Biochemist: The target is a helix-turn-helix DNA binding domain protein from unclassified Zierdtviridae.

Target sequence: MATTAALDARMADLTATADKYGWTVTRMGRMLLCERDGDHIGIDVSASTGTVTTATRERAGSGGYRTALTRCERDDVTGKPVPKLDTVRGWLAERR

Starting minibinder: SENEKLAEELERLLSEVIENGDSIEKFIIMRLLKVIQKLTEKSKSKEAQDTLKEIIEAGEPILDNEINDDDVKRLIKLIKKYAKKILKSA

In silico complex, binder last:
């Protein structure tokens, strides 16, 4: 799949955020894998729009338990899509 | 050691792939391919390197696109075929 300007811009933005907070970042196609002290965050980004479509977090010591933001996730109160980008930024910014 | 932690992660991720089959998450595939990339870099065996690279190449389309059932089935088949060699590489 060819990259787009929107995808590349989002990847650069997320990589910069992850770097700021000490994550090791690997880009694999449309996905980013962020690793820090055994914590893992995987981020899937739309090639056409540059939006975060899914994201998953597994914390070190969790026994494989994962928190996931799915493509269709909606807030039960507002009915609006969950703010995946802001949520991922929050995960990246958590203290070590 | 770092090698022991890598081997433990590999075993867990392989078990997840085999157990979940077609339902496997891209997150787990991405984690597994990263571990396999690390093993490829450390391997001294040409045969092991070739096996690990074949698996990486099979997984790349999955990470570049929406999940396609045929691509996932093909990847799982390769992982099952080479499971012993993959674990030996750790």
């Amino acid at each position: 799949m060819a990259t787009t300007a929107a995808l590349d811009a989002r990847m650069a933005d997320l990589t910069a955020t992850a770097d700021k907070y000490g994550w090791t970042v690997t880009r694999m196609g449309r996905m980013l894998l962020c690793e820090r002290d055994g914590d893992h965050i995987g981020i899937d980004v739309s090639a056409s729009t540059g939006t975060v479509t899914t994201a998953t977090r597994e914390r070190a010591g969790s026994g494989g338990y994962r928190t996931a933001l799915t493509r269709c996730e909606r807030d039960d109160v507002t009915g609006k899509p969950v703010p995946k980008l802001d949520t991922v930024r929050g995960w990246l910014a958590e203290r070590r | 050691s770092e090698n022991e932690k890598l081997a433990e992660e590999l075993e867990r991720l392989l078990s997840e792939v085999i157990e979940n089959g077609d339902s496997i998450e891209k997150f787990i595939i991405m984690r597994l391919l990263k571990v396999i990339q690390k093993l490829t870099e450390k391997s001294k065996s040409k045969e092991a390197q070739d096996t690990l690279k074949e698996i990486i190449e099979a997984g790349e389309p999955i990470l570049d696109n929406e999940i396609n059932d045929d691509d996932v089935k093909r990847l799982i088949k390769l992982i099952k075929k080479y499971a012993k060699k993959i674990l030996k590489s750790a």

Structural biologist: All structures and outcomes here come from computation, with nothing measured by experiment.

Biochemist: The binder's Ile28, in helix 2, rests against the target's Arg66. Is isoleucine 28 to leucine predicted to weaken or strengthen the grip?

Structural biologist: Weaken it, so the starting design remains the reference. Leucine still meets Arg66, but the binder's Phe27 loses touch with the target's Ile41. Moving the branch point may unsettle that neighbor.

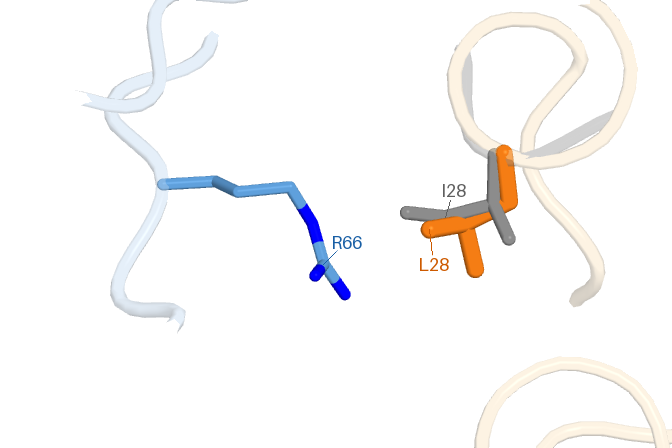
Isoleucine 28 to leucine beside the target's Arg66, with the old side chain gray, the new one orange and target residues blue. Only one of the repeated predictions is pictured each time, with dashes for its possible hydrogen bonds; a bond that most other predictions lack is treated as absent in the text.

Biochemist: Lys34, also in binder helix 2, lies against the target's Thr26 and Leu33 and hydrogen-bonds to Thr26. Is lysine 34 to arginine predicted to bind worse than the reference?

Structural biologist: No, better, and this candidate becomes the reference. Arginine keeps those contacts and adds packing and a salt bridge with the target's Glu35. Its longer reach and broad charged tip probably let it engage Thr26 and Glu35 together.

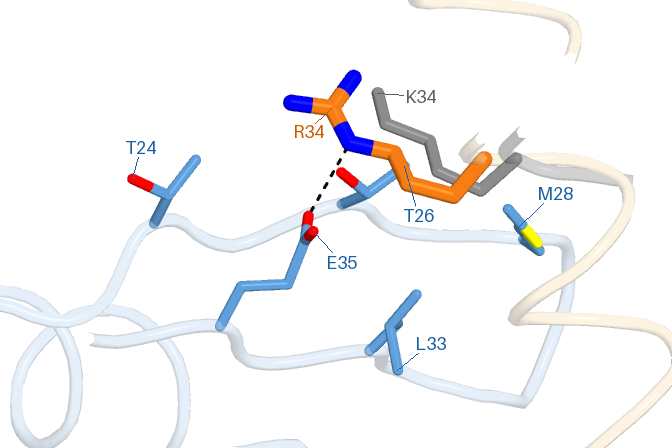
Lysine 34 to arginine, with the target's Thr26, Leu33 and Glu35.

Biochemist: With Arg34 in place, does isoleucine 28 to leucine, against the target's Arg66, give tighter predicted binding?

Structural biologist: No, weaker again. Leucine still touches Arg66 and nothing else changes in the contacts, so they don't explain the loss, and the earlier shift at the binder's Phe27 cannot be the whole story.

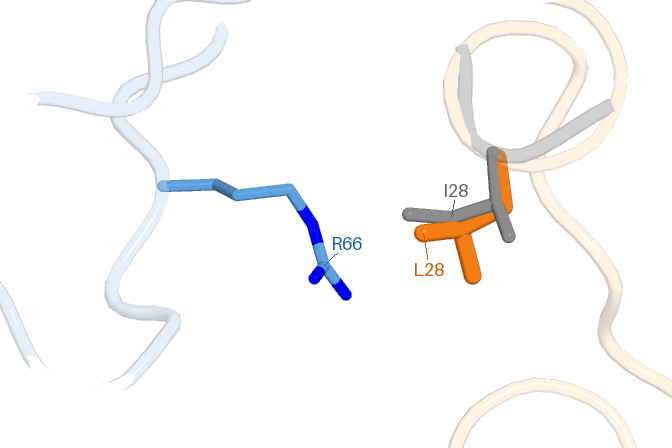
Isoleucine 28 to leucine, with the target's Arg66.

Biochemist: At the same position, how does isoleucine 28 to histidine stack up against the reference?

Structural biologist: Behind it, by prediction. Histidine trades packing on the target's Arg66 for a hydrogen bond, and the binder's Phe27 slips off the target's Ile41. Isoleucine's particular nonpolar shape seems to suit this spot.

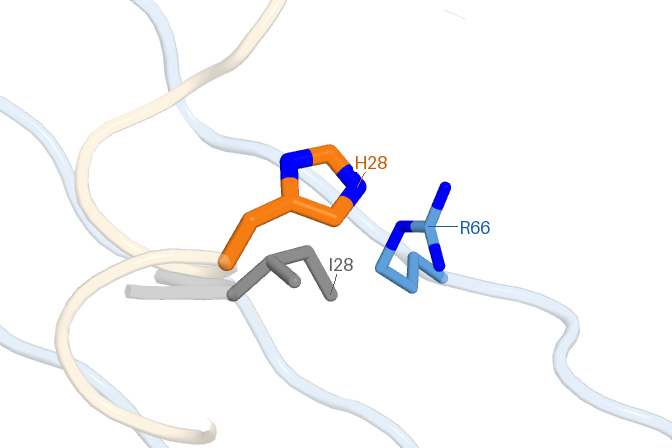
Isoleucine 28 to histidine, with the target's Arg66.

Biochemist: The binder's Arg31, in helix 2, leans on the target's Leu33 and His40, hydrogen-bonds to His40 and forms a salt bridge with Glu58. True or false: arginine 31 to asparagine strengthens predicted binding.

Structural biologist: False; it gets far weaker. Asparagine retains only Leu33, and the binder's Arg34 loses its hydrogen bond to the target's Thr26, despite new polar contacts elsewhere. A short, neutral side chain apparently cannot span this site.

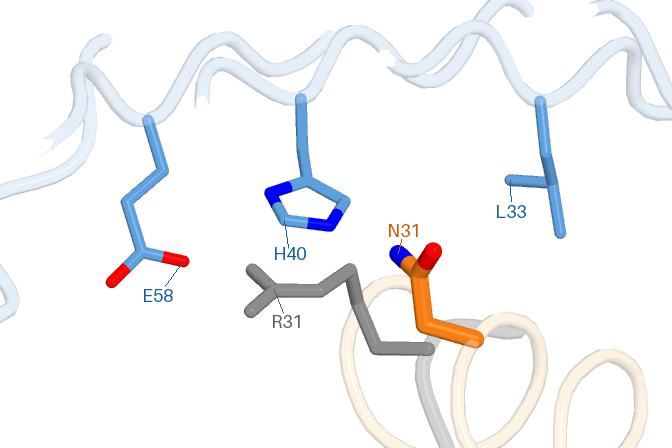
Arginine 31 to asparagine, with the target's Leu33, His40 and Glu58.

Biochemist: Does arginine 31 to methionine loosen or tighten the modelled grip?

Structural biologist: It loosens it, though less severely. Methionine touches only the target's His40 and makes neither polar interaction. Length may recover something, but arginine's charged tip seems to matter too, so it stays.

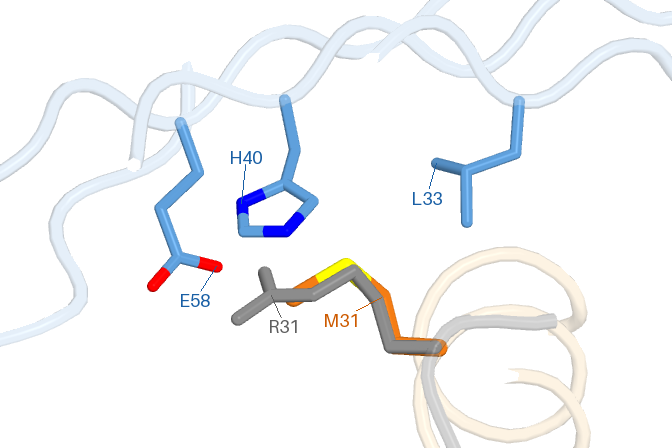
Arginine 31 to methionine, with the target's Leu33, His40 and Glu58.

Biochemist: The binder's Arg34 engages the target's Thr26, Leu33 and Glu35. Is arginine 34 to proline expected to bind worse?

Structural biologist: Yes, far worse. No reliable bound arrangement emerges, so I can't describe its contacts. Proline removes the charge and lacks the backbone NH a helix needs, so it probably distorts helix 2.

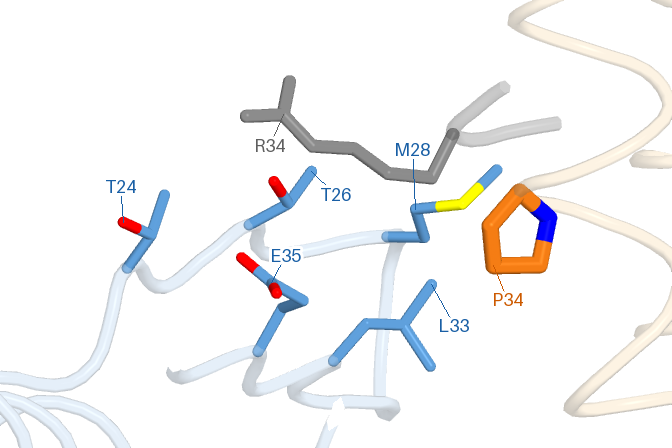
Arginine 34 to proline, with the target's Thr26, Leu33 and Glu35.

Biochemist: In helix 1, the binder's Glu16 forms a salt bridge with the target's Arg66. Does glutamate 16 to proline bind more tightly in the model?

Structural biologist: No, more weakly. Proline makes no lasting contact with the target. The lost charge pair is a likely cause, and helix strain could add to it.

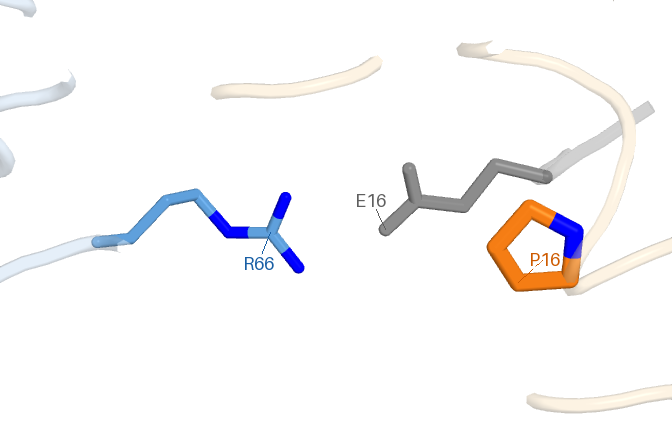
Glutamate 16 to proline, with the target's Arg66.

Biochemist: How does glutamate 16 to glutamine compare with the reference?

Structural biologist: It is predicted to fall behind. Glutamine hydrogen-bonds to the target's Arg66, but without a charge. Since it resembles glutamate in size and suits a helix, the negative charge itself appears to count. Glu16 stays.

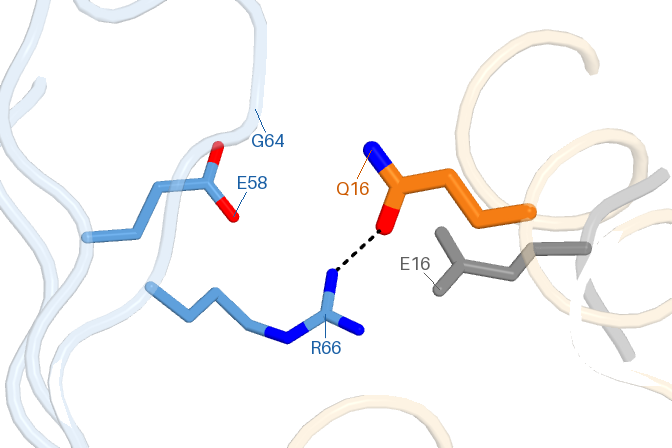
Glutamate 16 to glutamine, with the target's Glu58, Gly64 and Arg66.

Biochemist: The binder's Phe27, in helix 2, sits against the target's His40, Ile41, Gly42, Thr56, Glu58 and Arg66. True or false: phenylalanine 27 to serine improves predicted binding.

Structural biologist: False; it drops sharply. Serine only grazes the target's Met31, Gly42 and Thr56, and neighboring binder residues shift their contacts. Having no side chain, Gly42 leaves room on the strand surface that a ring can presumably fill and serine cannot.

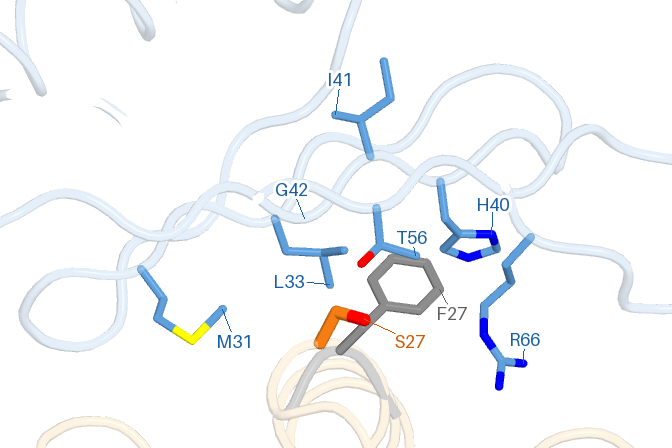
Phenylalanine 27 to serine, with the target's His40, Ile41, Gly42, Thr56 and Arg66.

Biochemist: One helical turn along, the binder's Met30 touches the target's Met28, Met31, Leu33 and Gly42. Should we expect methionine 30 to phenylalanine to weaken or strengthen the grip?

Structural biologist: Strengthen it, and this candidate is the new reference. The ring gives up Gly42, keeps the others and adds the target's Thr26, Arg27 and Leu32. Broader cover of this largely nonpolar patch likely outweighs small losses, such as the hydrogen bond from the binder's Arg31 to the target's His40.

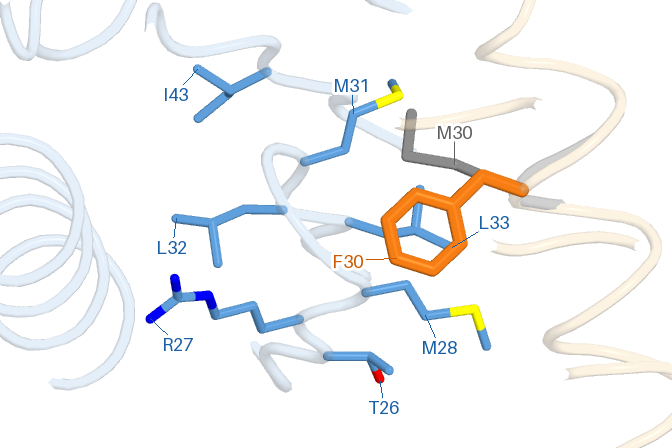
Methionine 30 to phenylalanine, with the target's Thr26, Arg27, Met28, Met31, Leu32 and Leu33.

Biochemist: Asn65, in a binder loop, has no consistent target contact in this reference. Is asparagine 65 to glycine worse in predicted binding?

Structural biologist: No, they're comparable, and the reference stands. Glycine just brushes the target's Arg30, so the asparagine side chain probably contributes little.

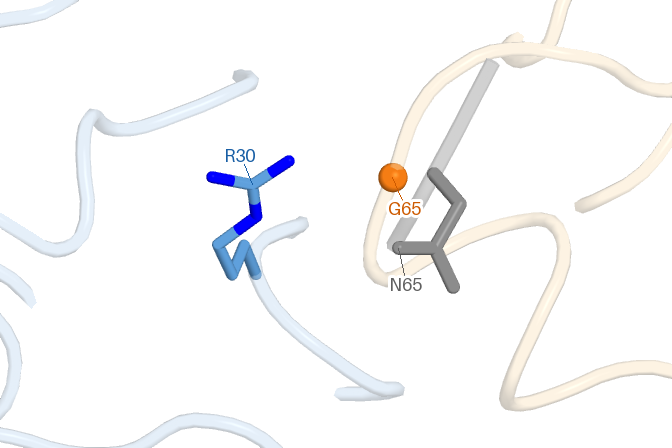
Asparagine 65 to glycine, with the target's Arg30.

Biochemist: The binder's Leu52, in helix 3, also lacks a regular partner on the target. Does leucine 52 to alanine tighten computed binding?

Structural biologist: No, it is essentially unchanged, and leucine stays. Alanine is likewise away from the interface, which probably explains the indifference.

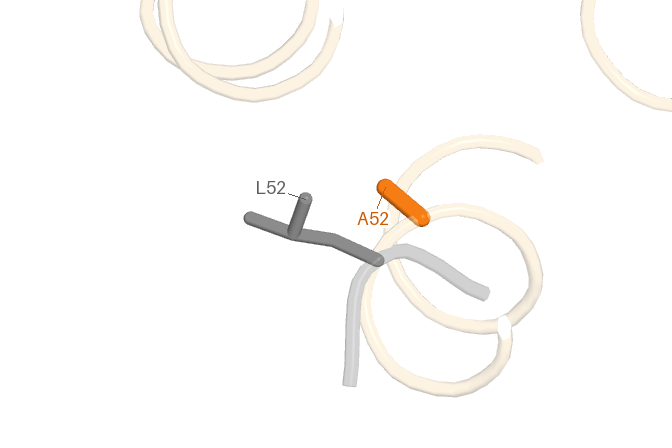
Leucine 52 to alanine, with no target residue near enough to draw.

Biochemist: Further along binder helix 3, Glu60 hydrogen-bonds to the backbone of the target's Gly29. Where does glutamate 60 to aspartate stand against the reference?

Structural biologist: Behind it in the predictions. Aspartate loses that bond and only skims the target's Met28. It has the same charge but is one carbon shorter, so reach is the likely issue.

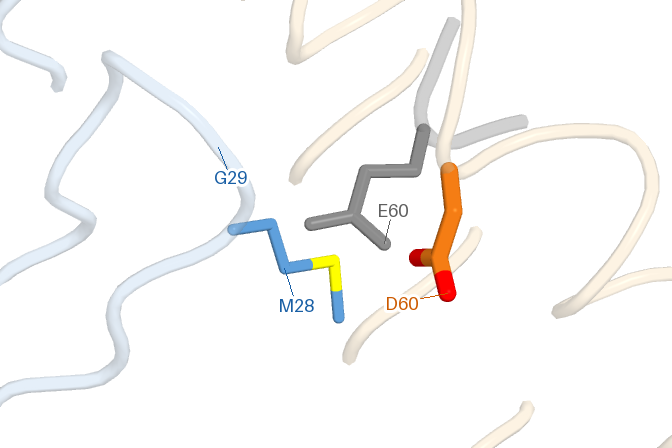
Glutamate 60 to aspartate, with the target's Met28 and Gly29.

Biochemist: Glu25, in the binder loop before helix 2, forms a salt bridge with the target's Arg66. True or false: glutamate 25 to glutamine strengthens modelled binding.

Structural biologist: False; it is about the same, so glutamate stays. Glutamine holds no stable contact, while the binder's Ser23 and Ile24 pick up the target's Thr54 and Ala68. Either these compensate or this salt bridge is worth little.

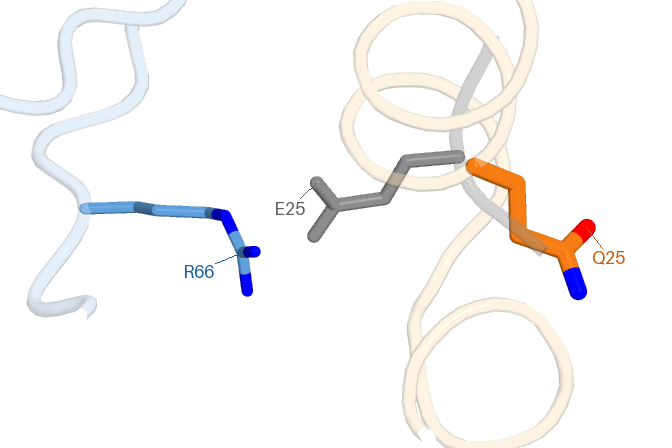
Glutamate 25 to glutamine, with the target's Arg66.

Biochemist: And does glutamate 25 to tyrosine weaken or strengthen the predicted grip?

Structural biologist: It weakens it greatly. Tyrosine finds no steady partner, and the binder's Arg31 sits near the target's like-charged Arg66. But both also hold for glutamine, so the contacts don't explain the gap. Perhaps the bulky ring disturbs the loop.

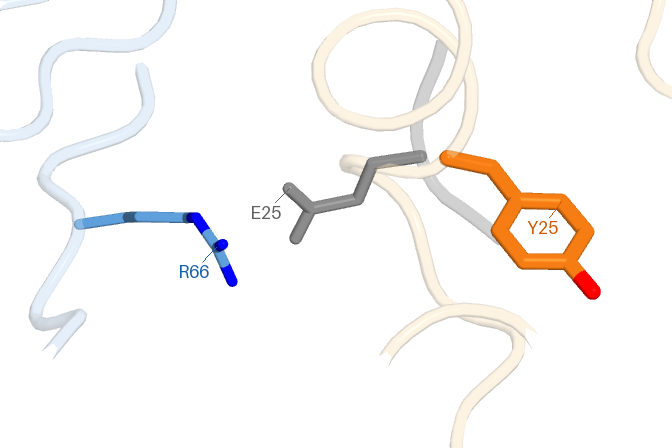
Glutamate 25 to tyrosine, with the target's Arg66.

Biochemist: The binder's Phe30 covers the target's Thr26, Arg27, Met28, Met31, Leu32 and Leu33. Is phenylalanine 30 to serine predicted to bind worse?

Structural biologist: Yes, much worse. Serine reaches only Met31, which the binder's Leu63 stops touching, and polar contacts regained elsewhere don't make up for it. Serine, methionine and phenylalanine rank in order of nonpolar bulk, suggesting that covering this patch is what counts.

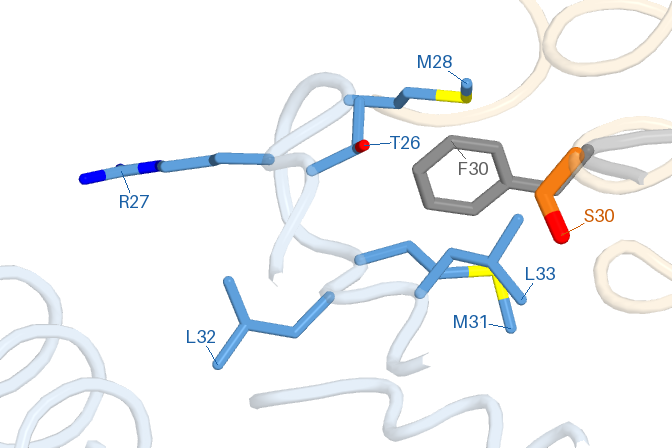
Phenylalanine 30 to serine, with the target's Thr26, Arg27, Met28, Met31, Leu32 and Leu33.

Biochemist: Which design comes out best overall?

Structural biologist: The one carrying lysine 34 to arginine and methionine 30 to phenylalanine. It is predicted to bind better than the start, with a confidently modelled interface.

Final sequence: SENEKLAEELERLLSEVIENGDSIEKFIIFRLLRVIQKLTEKSKSKEAQDTLKEIIEAGEPILDNEINDDDVKRLIKLIKKYAKKILKSA

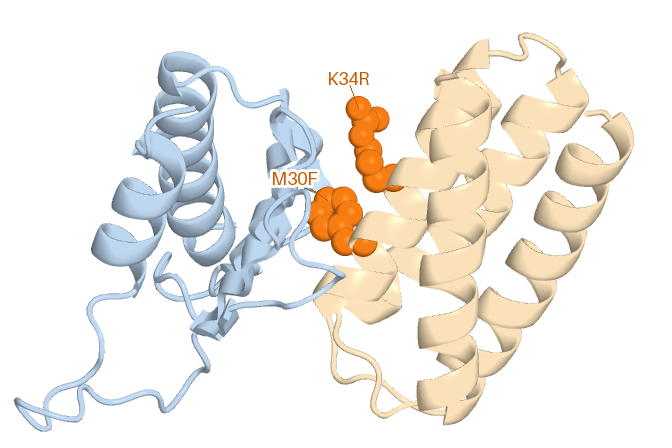
The whole final complex, with the target pale blue, the binder pale orange and the side chains that differ from the start as orange spheres.

Biochemist: What does this target want from a binder?

Structural biologist: The predictions favor a helix laying two large nonpolar side chains across the target's strands: Phe27 over the target's His40, Gly42 and Thr56, and Phe30 over its Met28, Met31 and Leu33. Around them they favor long, charged side chains, with the binder's Arg31 reaching the target's Glu58, and its Arg34 reaching Thr26 and Glu35. The target's Arg66 is best met by a negative charge at binder position 16 and isoleucine at 28, while binder position 60 needs glutamate's length to reach the target's Gly29 backbone.

Binder positions 52 and 65 tolerate the smaller residues tried, and 25 accepts glutamine, all without predicted gain. The predictions argue against small polar residues at 27, 30 or 31, losing the charge at 16 or 31, proline in the contacting helices, and tyrosine at 25.